# Mutating a minibinder against a bacterial GIY-YIG nuclease family protein

Target, a bacterial GIY-YIG nuclease family protein: MAETTIKMEFEGYWRDVNSGGIPSASGVYSVYAATHDAREKTVDLKRLLYIGEAADVGDRIRNHERRADWTRQLRTGEVLCFAIGRVASTIRNRAEAALIFKHQPPLNTSCTEEFKYDRTTMSLSGQCALLTTYFTVERTHRAAWR

Starting binder: MATRVRVNDKPAYWRVRYRGRDYVFLVEAEMSWEEFKAAVYAFFGLGSEADDARFKYLPESELPDDEEINRMRPRR

Backbone model:
């Protein structure tokens, strides 16, 4: 629970139709609304919808009970698109909490009002579009001056 | 805040164990997870009995060599 820096490298981007390609790994995942350009083999990432964690991010994404909620946020012509960031199980919840608190994705409900860990610095690399790549989150204190 | 990025469309390998034998299947581009599972069920010719098939993601570092992969593919 002491202050720490968490370094994470993100991999991506998988469209929902290619979710079978998402590896089995302990980590955090990002859910985007995107438009696909099949000719250029690119996606245009429009919005960050959700951040989650799992002991197996690939399995969680393929079988996620919140998928209907994510799909409801799509506009005409948009698809779901994913990225993952591997992280050890011992710090996975802390990493997720820092990312959620910083970015406030619209579909997250936990970890949005308080950050319950000690000062955490996140250093992100790789496929982390729409994420701030270096930031610090402070433990939330319940004080009126806040 | 739109960001244009390349998709990851590299093939992925899955080891599927069925009746004591291992098979290596390739998830092709544009194949949904449900389509992939249906293809595996069809390969075994056993619709509801394909529930016994065990799927395991096979990372590139654990991929059998080409010779072993060929022994695992019933069709040539």
């Amino acid at each position: 629970m002491a202050e720490t820096t968490i370094k994470m490298e993100f991999e991506g981007y998988w469209r929902d139709v290619n979710s079978g390609g998402i590896p089995s790994a302990s980590g955090v995942y990002s859910v985007y609304a995107a438009t696909h350009d099949a000719r250029e083999k690119t996606v245009d990432l429009k919005r960050l919808l959700y951040i989650g964690e799992a002991a197996d991010v690939g399995d969680r994404i393929r079988n996620h009970e919140r998928r209907a909620d994510w799909t409801r946020q799509l506009r005409t012509g948009e698809v779901l698109c994913f990225a993952i960031g591997r992280v050890a199980s011992t710090i996975r919840n802390r990493a997720e909490a820092a990312l959620i608190f910083k970015h406030q994705p619209p579909l997250n409900t936990s970890c949005t009002e308080e950050f319950k860990y000690d000062r955490t610095t996140m250093s992100l690399s790789g496929q982390c579009a729409l994420l701030t790549t270096y930031f610090t989150v402070e433990r939330t204190h319940r004080a009126a001056w806040r | 805040m739109a960001t244009r990025v390349r998709v990851n469309d590299k093939p992925a390998y899955w080891r599927v164990r069925y009746r004591g034998r291992d098979y290596v299947f390739l998830v092709e581009a544009e194949m949904s997870w449900e389509e992939f599972k249906a293809a595996v069920y069809a390969f075994f010719g056993l619709g509801s009995e394909a529930d016994d098939a065990r799927f395991k993601y096979l990372p590139e570092s654990e991929l059998p060599d080409d010779e072993e992969i060929n022994r695992m593919r019933p069709r040539r």

All structures here are predicted, and every binding outcome is computed from their interfaces rather than measured.

## Trial 1: Y57F

The starting binder is the first reference for comparison. Its loop residue Tyr57 rests against target Pro23. Would Y57F strengthen the predicted grip?

Result: No, it weakens it greatly. No reliable binding pose emerges. Phenylalanine keeps the ring but lacks the hydroxyl, which may therefore matter, although the contacts do not show why.

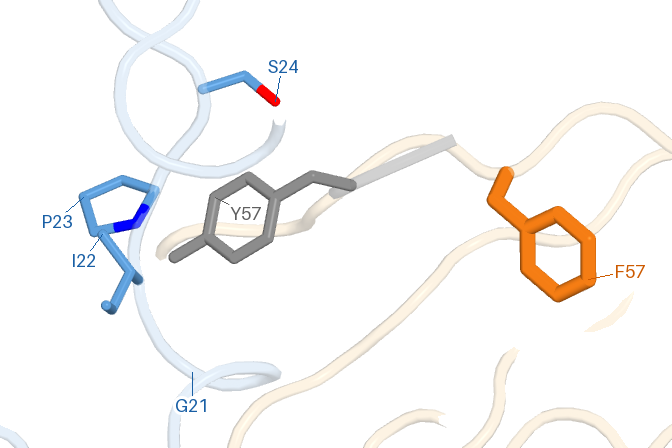
Y57F laid onto the reference pose near target Pro23 and Ser24, with the old side chain gray, the new one orange and target residues blue. The close-ups each come from a single predicted structure, whose polar contacts are dashed; the text counts only contacts that most of the models share.

## Trial 2: R6E

Arg6, in the binder's first strand, grazes target Tyr13, Glu40, Lys41 and Thr42. Is R6E predicted to help, hurt or be neutral?

Result: It hurts. Glutamate keeps the light contacts except with Glu40. Losing a positive charge near that acidic residue may be the cost.

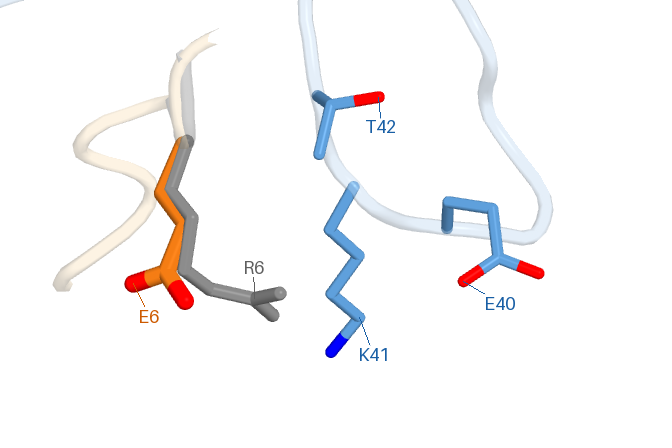
R6E beside target Glu40, Lys41 and Thr42.

## Trial 3: V7A

Binder loop residue Val7 nestles against target Arg15, Lys41, Thr42 and Val43, and shares a backbone hydrogen bond with Lys41. Does V7A reduce predicted binding?

Result: Yes, sharply. The binder finds no dependable pose. In this sequence, valine's extra bulk may help hold it in place.

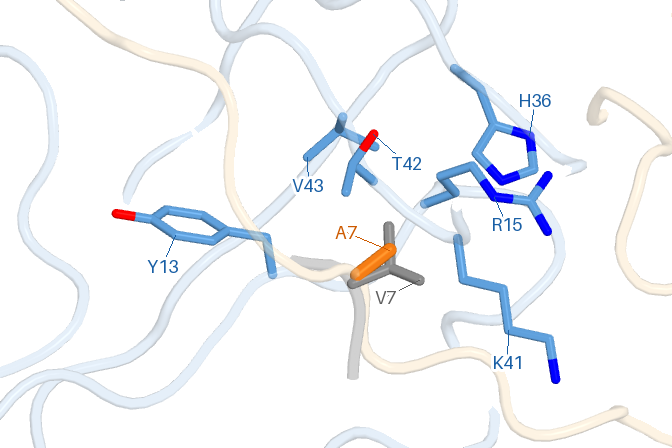
V7A among target Arg15, Lys41, Thr42 and Val43.

## Trial 4: R6Q

Binder Arg6 lies lightly against target Tyr13 and Glu40 to Thr42. With R6Q, would the modelled complex be more or less stable?

Result: Less stable. Glutamine keeps those contacts, but binder Asp9 loses its salt bridge to target Lys41, and binder Trp33 leaves target Gly20. Even a neutral replacement costs something, suggesting that arginine's charge or reach is useful.

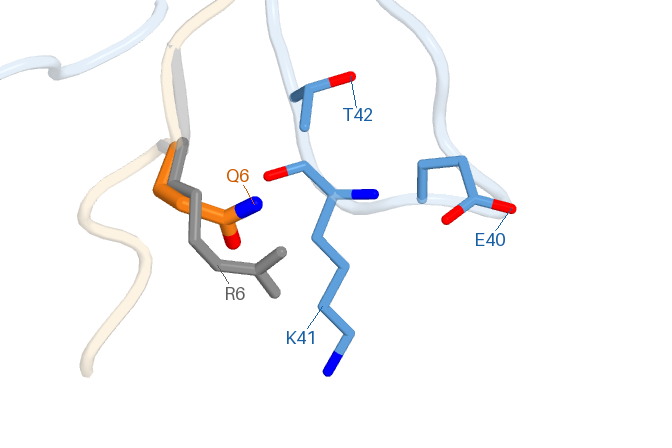
R6Q beside target Glu40, Lys41 and Thr42.

## Trial 5: M31N

Binder loop residue Met31 brushes target Val17 and Asn18. Would M31N tighten the predicted grip?

Result: No, it loosens it drastically, and the pose becomes uncertain. Such faint contacts hardly explain this; the nonpolar methionine may support the binder's own fold.

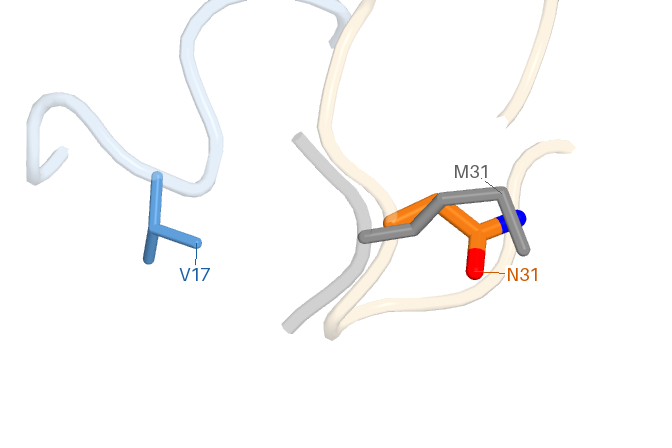
M31N laid onto the reference pose near target Val17.

## Trial 6: M1L, T3R, V5K, R6E

Binder Met1 has no lasting target contact. In the first strand, Thr3 and Val5 form backbone hydrogen bonds with target Leu45 and Val43 respectively. Val5 also leans on target Tyr13 and Leu45, while Arg6 skims the surface. Are M1L, T3R, V5K and R6E together predicted to help, hurt or be neutral?

Result: They hurt. The pose shifts, and binder Arg4 takes over the pairing with Val43. Binder Arg3 and Glu6 form salt bridges with target Asp37 and Arg15 respectively, but Lys5 makes only glancing contact. New charge pairs apparently fail to compensate for the displaced strand, though no single mutation can be blamed.

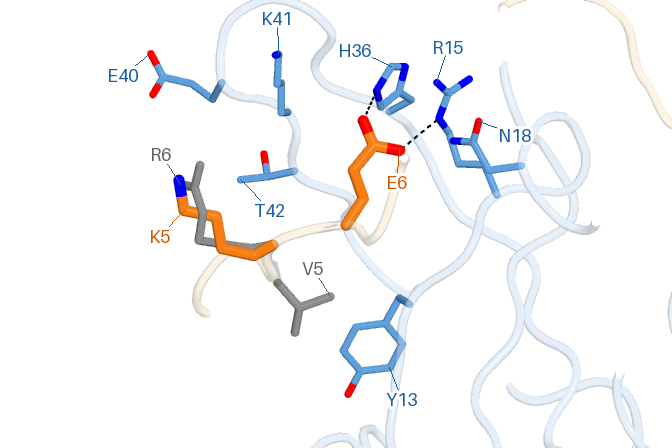
R6E and V5K near target Tyr13, Arg15 and Lys41.

## Trial 7: V5A

Binder Val5 sits against target Tyr13 and Leu45 while its backbone pairs with Val43. Does V5A reduce predicted binding?

Result: Yes, severely. No convincing pose remains. Alanine is probably too small to cover this hydrophobic patch.

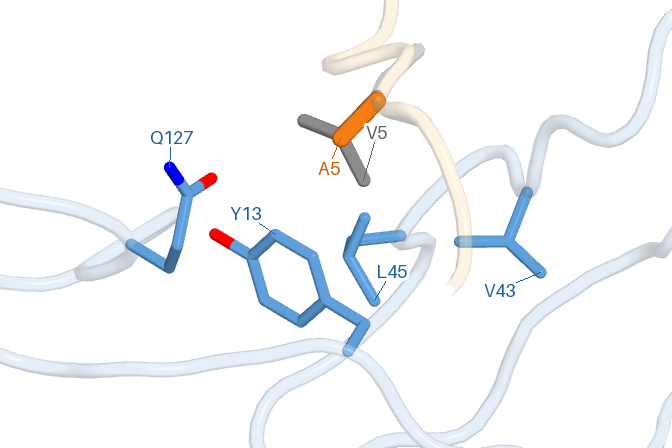
V5A beside target Tyr13, Val43 and Leu45.

## Trial 8: A12T

Ala12, in the binder's second strand, lies against target Gly21. With A12T, would the modelled complex be more or less stable?

Result: Much less stable, with no trustworthy pose. Glycine lets a partner approach closely, and branched threonine probably does not fit the gap.

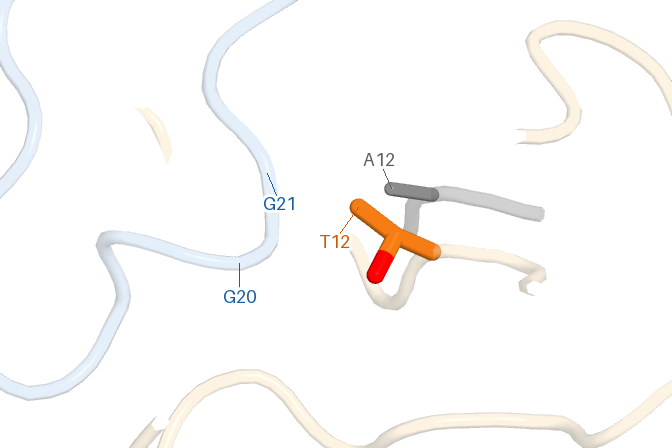
A12T facing target Gly20 and Gly21.

## Trial 9: M1I, N8Q, D9L, V27L

Binder Met1 makes no persistent contact. In a loop, binder Asn8 touches target Trp14 and hydrogen-bonds with Tyr13 and Asn18, while binder Asp9 forms a salt bridge with target Lys41. Val27, in the binder's third strand, grazes target Gly20. Would M1I, N8Q, D9L and V27L strengthen the predicted grip?

Result: No, they weaken it. The strand slides: binder Leu9 takes Val7's former site, Gln8 bonds to the backbone of target Glu40 and Lys41, and Leu27 loses contact. A hydrophobic residue at position 9 may encourage this alternative alignment, but its effect is not isolated.

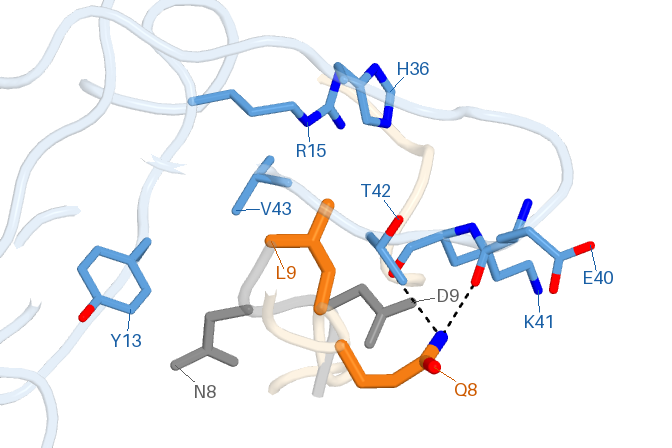
D9L and N8Q near target Arg15 and Glu40 to Val43, with the old binder laid onto the new pose.

## Trial 10: N70I

Asn70, in a loop near the binder's C-terminus, has no consistent target contact. Is N70I predicted to help, hurt or be neutral?

Result: It helps, and N70I joins the reference. Isoleucine also stays clear of the target, so contacts do not explain the gain.

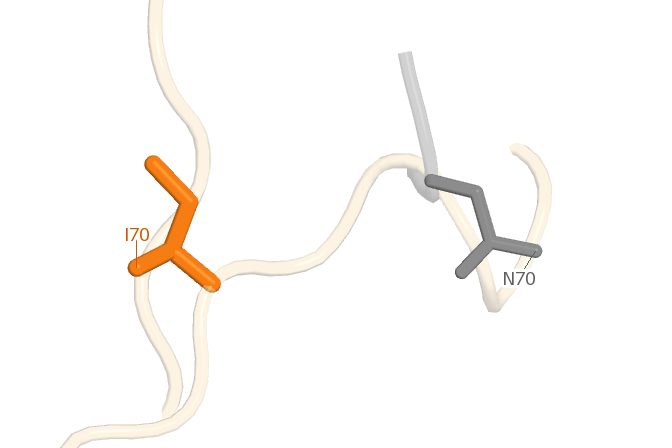
N70I, with the old binder laid onto the new pose and no target residue close enough to draw.

## Trial 11: Y57R

Binder Tyr57 now rests on target Pro23 and Ser24. Does Y57R reduce predicted binding?

Result: Yes, greatly. Arginine touches Ser24 and hydrogen-bonds to the backbone of target Gly21, but leaves Pro23. Since phenylalanine also fares badly, the site may need both tyrosine's ring and its hydroxyl.

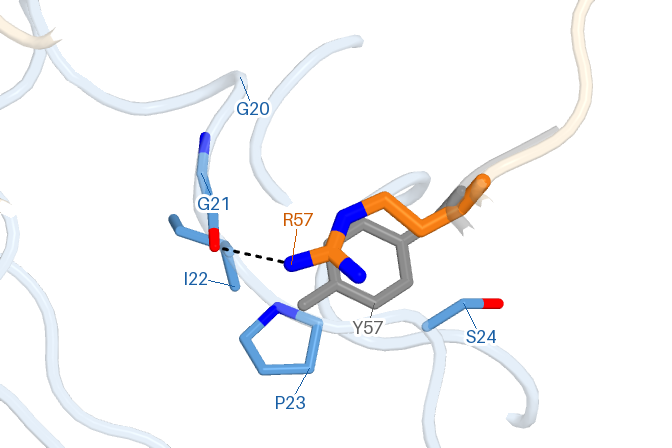
Y57R beside target Gly21, Pro23 and Ser24.

## Trial 12: V7A

Binder Val7 still fits against target Arg15 and Lys41 to Val43. With V7A in the current reference, would the modelled complex be more or less stable?

Result: More stable, and V7A is kept. Alanine gives up the packing but retains the backbone bond to Lys41. Binder Asp9 gains a salt bridge to Arg15, and both Asp9 and binder Glu30 gain hydrogen bonds to target Asn18. The smaller side chain may let these form. Only N70I separates this from Trial 3, and the contacts leave the reversal unexplained.

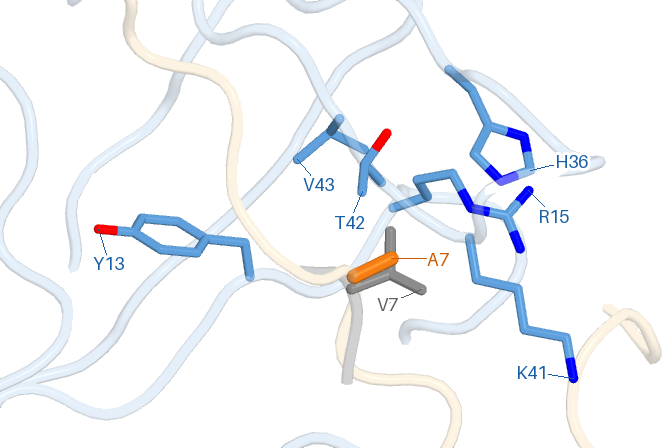
V7A among target Arg15, Lys41, Thr42 and Val43.

## Trial 13: A2S

Ala2, in the binder's N-terminal loop, has no regular contact with the target. Would A2S strengthen the predicted grip?

Result: No, it stays roughly where it was, and the reference is unchanged. Serine finds no lasting partner either, which probably explains the indifference.

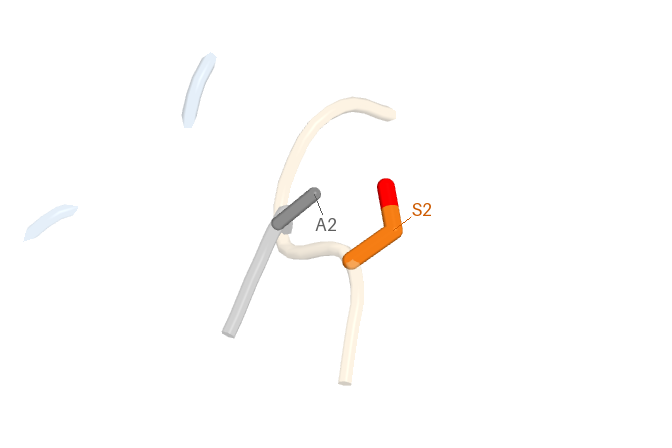
A2S, with no target residue close enough to draw.

## Trial 14: T3D, R4K, D9N, Y57L

Binder Thr3 hydrogen-bonds with target Asp44 and Leu45, and its strand neighbor Arg4 engages target Asp37 and Thr42. Binder Asp9 holds target Arg15 and Asn18, and binder Tyr57 covers target Ile22 to Ser24. Are T3D, R4K, D9N and Y57L together predicted to help, hurt or be neutral?

Result: They hurt badly, leaving no credible pose. Possible causes include an acid placed beside Asp44, the lost charge pair with Arg15 and the missing tyrosine; they cannot be separated.

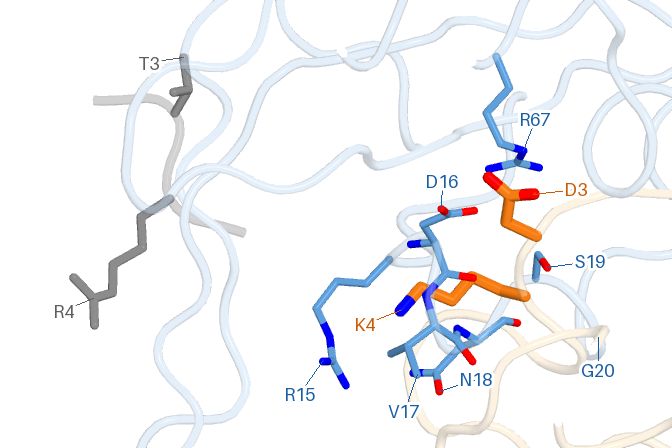
T3D and R4K laid onto the reference pose, with target Arg15 to Gly20 and Arg67 drawn.

## Trial 15: R6E, A7R, N8I, A29G

Binder Arg6 grazes target Tyr13, Lys41 and Thr42, and binder Ala7 pairs with Lys41's backbone. Binder Asn8 packs and hydrogen-bonds along target Gly12 to Trp14, while binder loop residue Ala29 brushes target Asn18. Do R6E, A7R, N8I and A29G reduce predicted binding?

Result: Yes, steeply. The pose cannot be placed with confidence. R6E already hurts alone; arginine near positively charged Arg15 and Lys41, or the loss of Asn8's amide, may add to the damage.

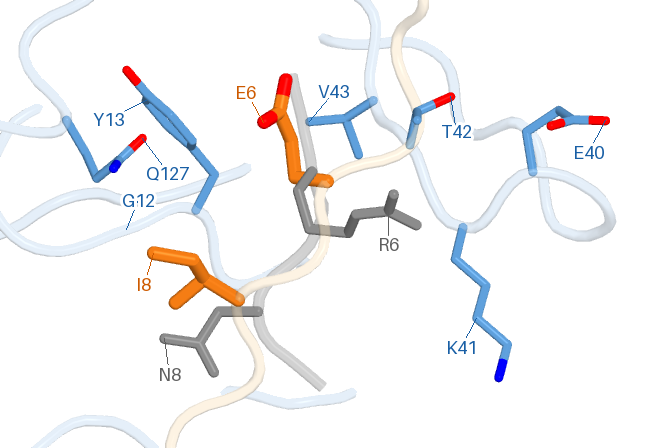
N8I and R6E laid onto the reference pose near target Gly12, Tyr13 and Glu40 to Val43.

## Trial 16: E30V

Binder loop residue Glu30 forms a salt bridge with target Arg15 and a backbone hydrogen bond to Asn18. With E30V, would the modelled complex be more or less stable?

Result: Far less stable. Valine only skims target Val17 and Asn18, although binder Met1 gains contact with target Leu130. The lost charge pairing is the likely cause.

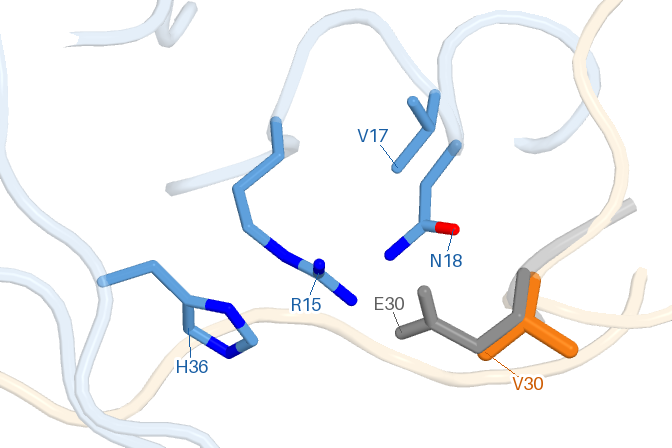
E30V near target Arg15, Val17 and Asn18.

## Trial 17: T3V, V27I, A29P, D65A

Binder Thr3 bonds with target Asp44 and Leu45. Binder Val27 and Ala29 lightly touch target Gly20 and Asn18 respectively, while binder loop residue Asp65 has no stable contact. Would T3V, V27I, A29P and D65A strengthen the predicted grip?

Result: Yes, and all four enter the reference. Val3 keeps the backbone bond to Leu45 and packs against target Ala129 and Leu130, while Ile27 settles onto Gly20. Pro29 and Ala65 add no contacts. Binder Asp52 gains a hydrogen bond to target Asn63, despite nearing like-charged Asp59. Better nonpolar packing is a plausible reason, but the credit belongs to the group.

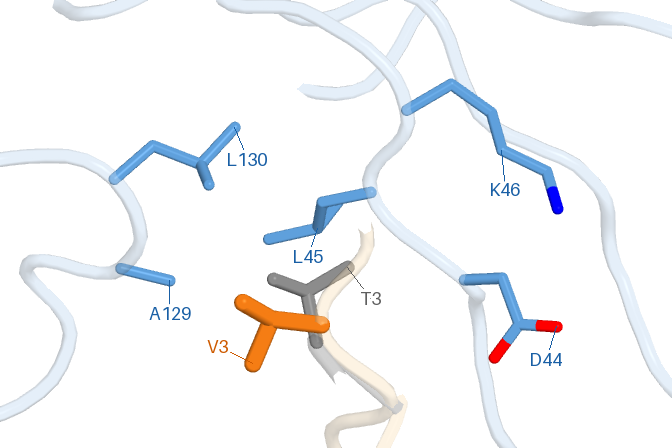
T3V beside target Asp44, Leu45, Ala129 and Leu130.

## Trial 18: A2S

Binder Ala2 now rests against target Lys46. Is A2S predicted to help, hurt or be neutral?

Result: It is about neutral and is not kept. Serine retains that contact and adds a hydrogen bond to target Asp44, which may merely replace one with water.

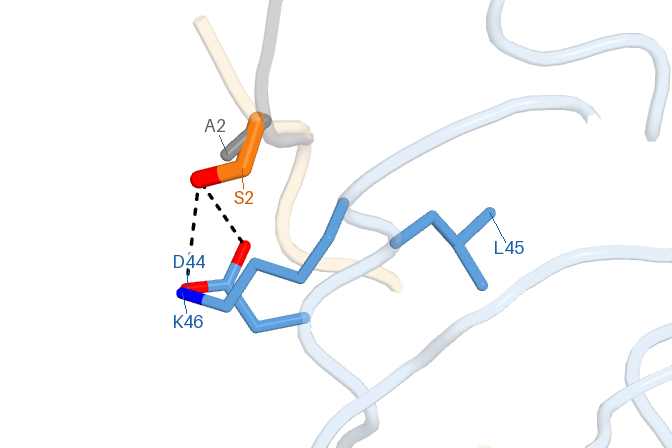
A2S beside target Asp44 and Lys46.

## Trial 19: R6W

Binder Arg6 remains in light contact with target Tyr13, Lys41 and Thr42. Does R6W reduce predicted binding?

Result: Yes, it reduces it, and the reference stands. Tryptophan presses against Thr42, but bulk apparently cannot replace arginine's charge or flexibility.

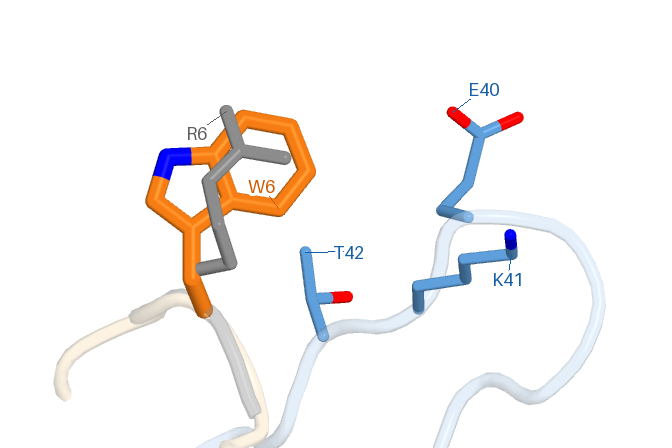
R6W beside target Glu40, Lys41 and Thr42.

## What the target wants

The best design comes from Trial 17 and carries T3V, V7A, V27I, A29P, D65A and N70I. Its modelled interface is confident, and its predicted binding is far better than the starting binder's.

Final binder: MAVRVRANDKPAYWRVRYRGRDYVFLIEPEMSWEEFKAAVYAFFGLGSEADDARFKYLPESELPADEEIIRMRPRR

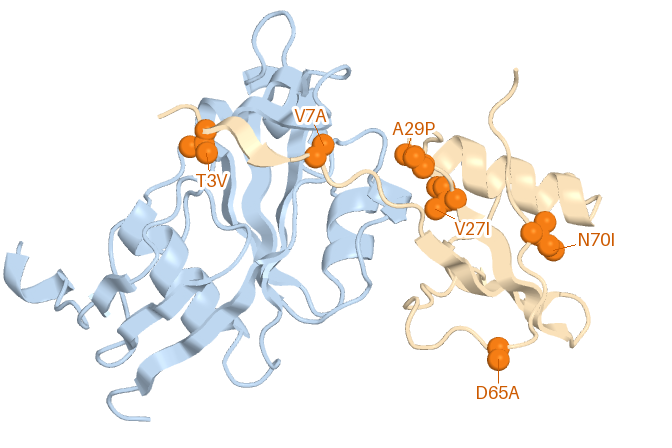
The final complex, with the target pale blue, the binder pale orange and side chains that differ from the start as orange spheres.

The predictions favor backbone pairing of binder positions 3, 5 and 7 with target Leu45, Val43 and Lys41. Valine suits position 5, over target Tyr13 and Leu45, and appears to suit position 3. Alanine at 7 is favored only in the presence of Ile70. Arginine at 6 beats every replacement tried.

They also favor acidic binder residues facing target Arg15: Glu30 and, on less direct evidence, Asp9. Around target Gly20 to Ser24, they favor a small residue at binder position 12 and tyrosine at 57. Binder Trp14 and Trp33 pack against target Arg62, but neither is tested.

The changes to avoid, by these predictions, are those that shift the strand pairing, shrink binder Val5, enlarge Ala12, remove Glu30's charge or replace Met31 with a small polar residue.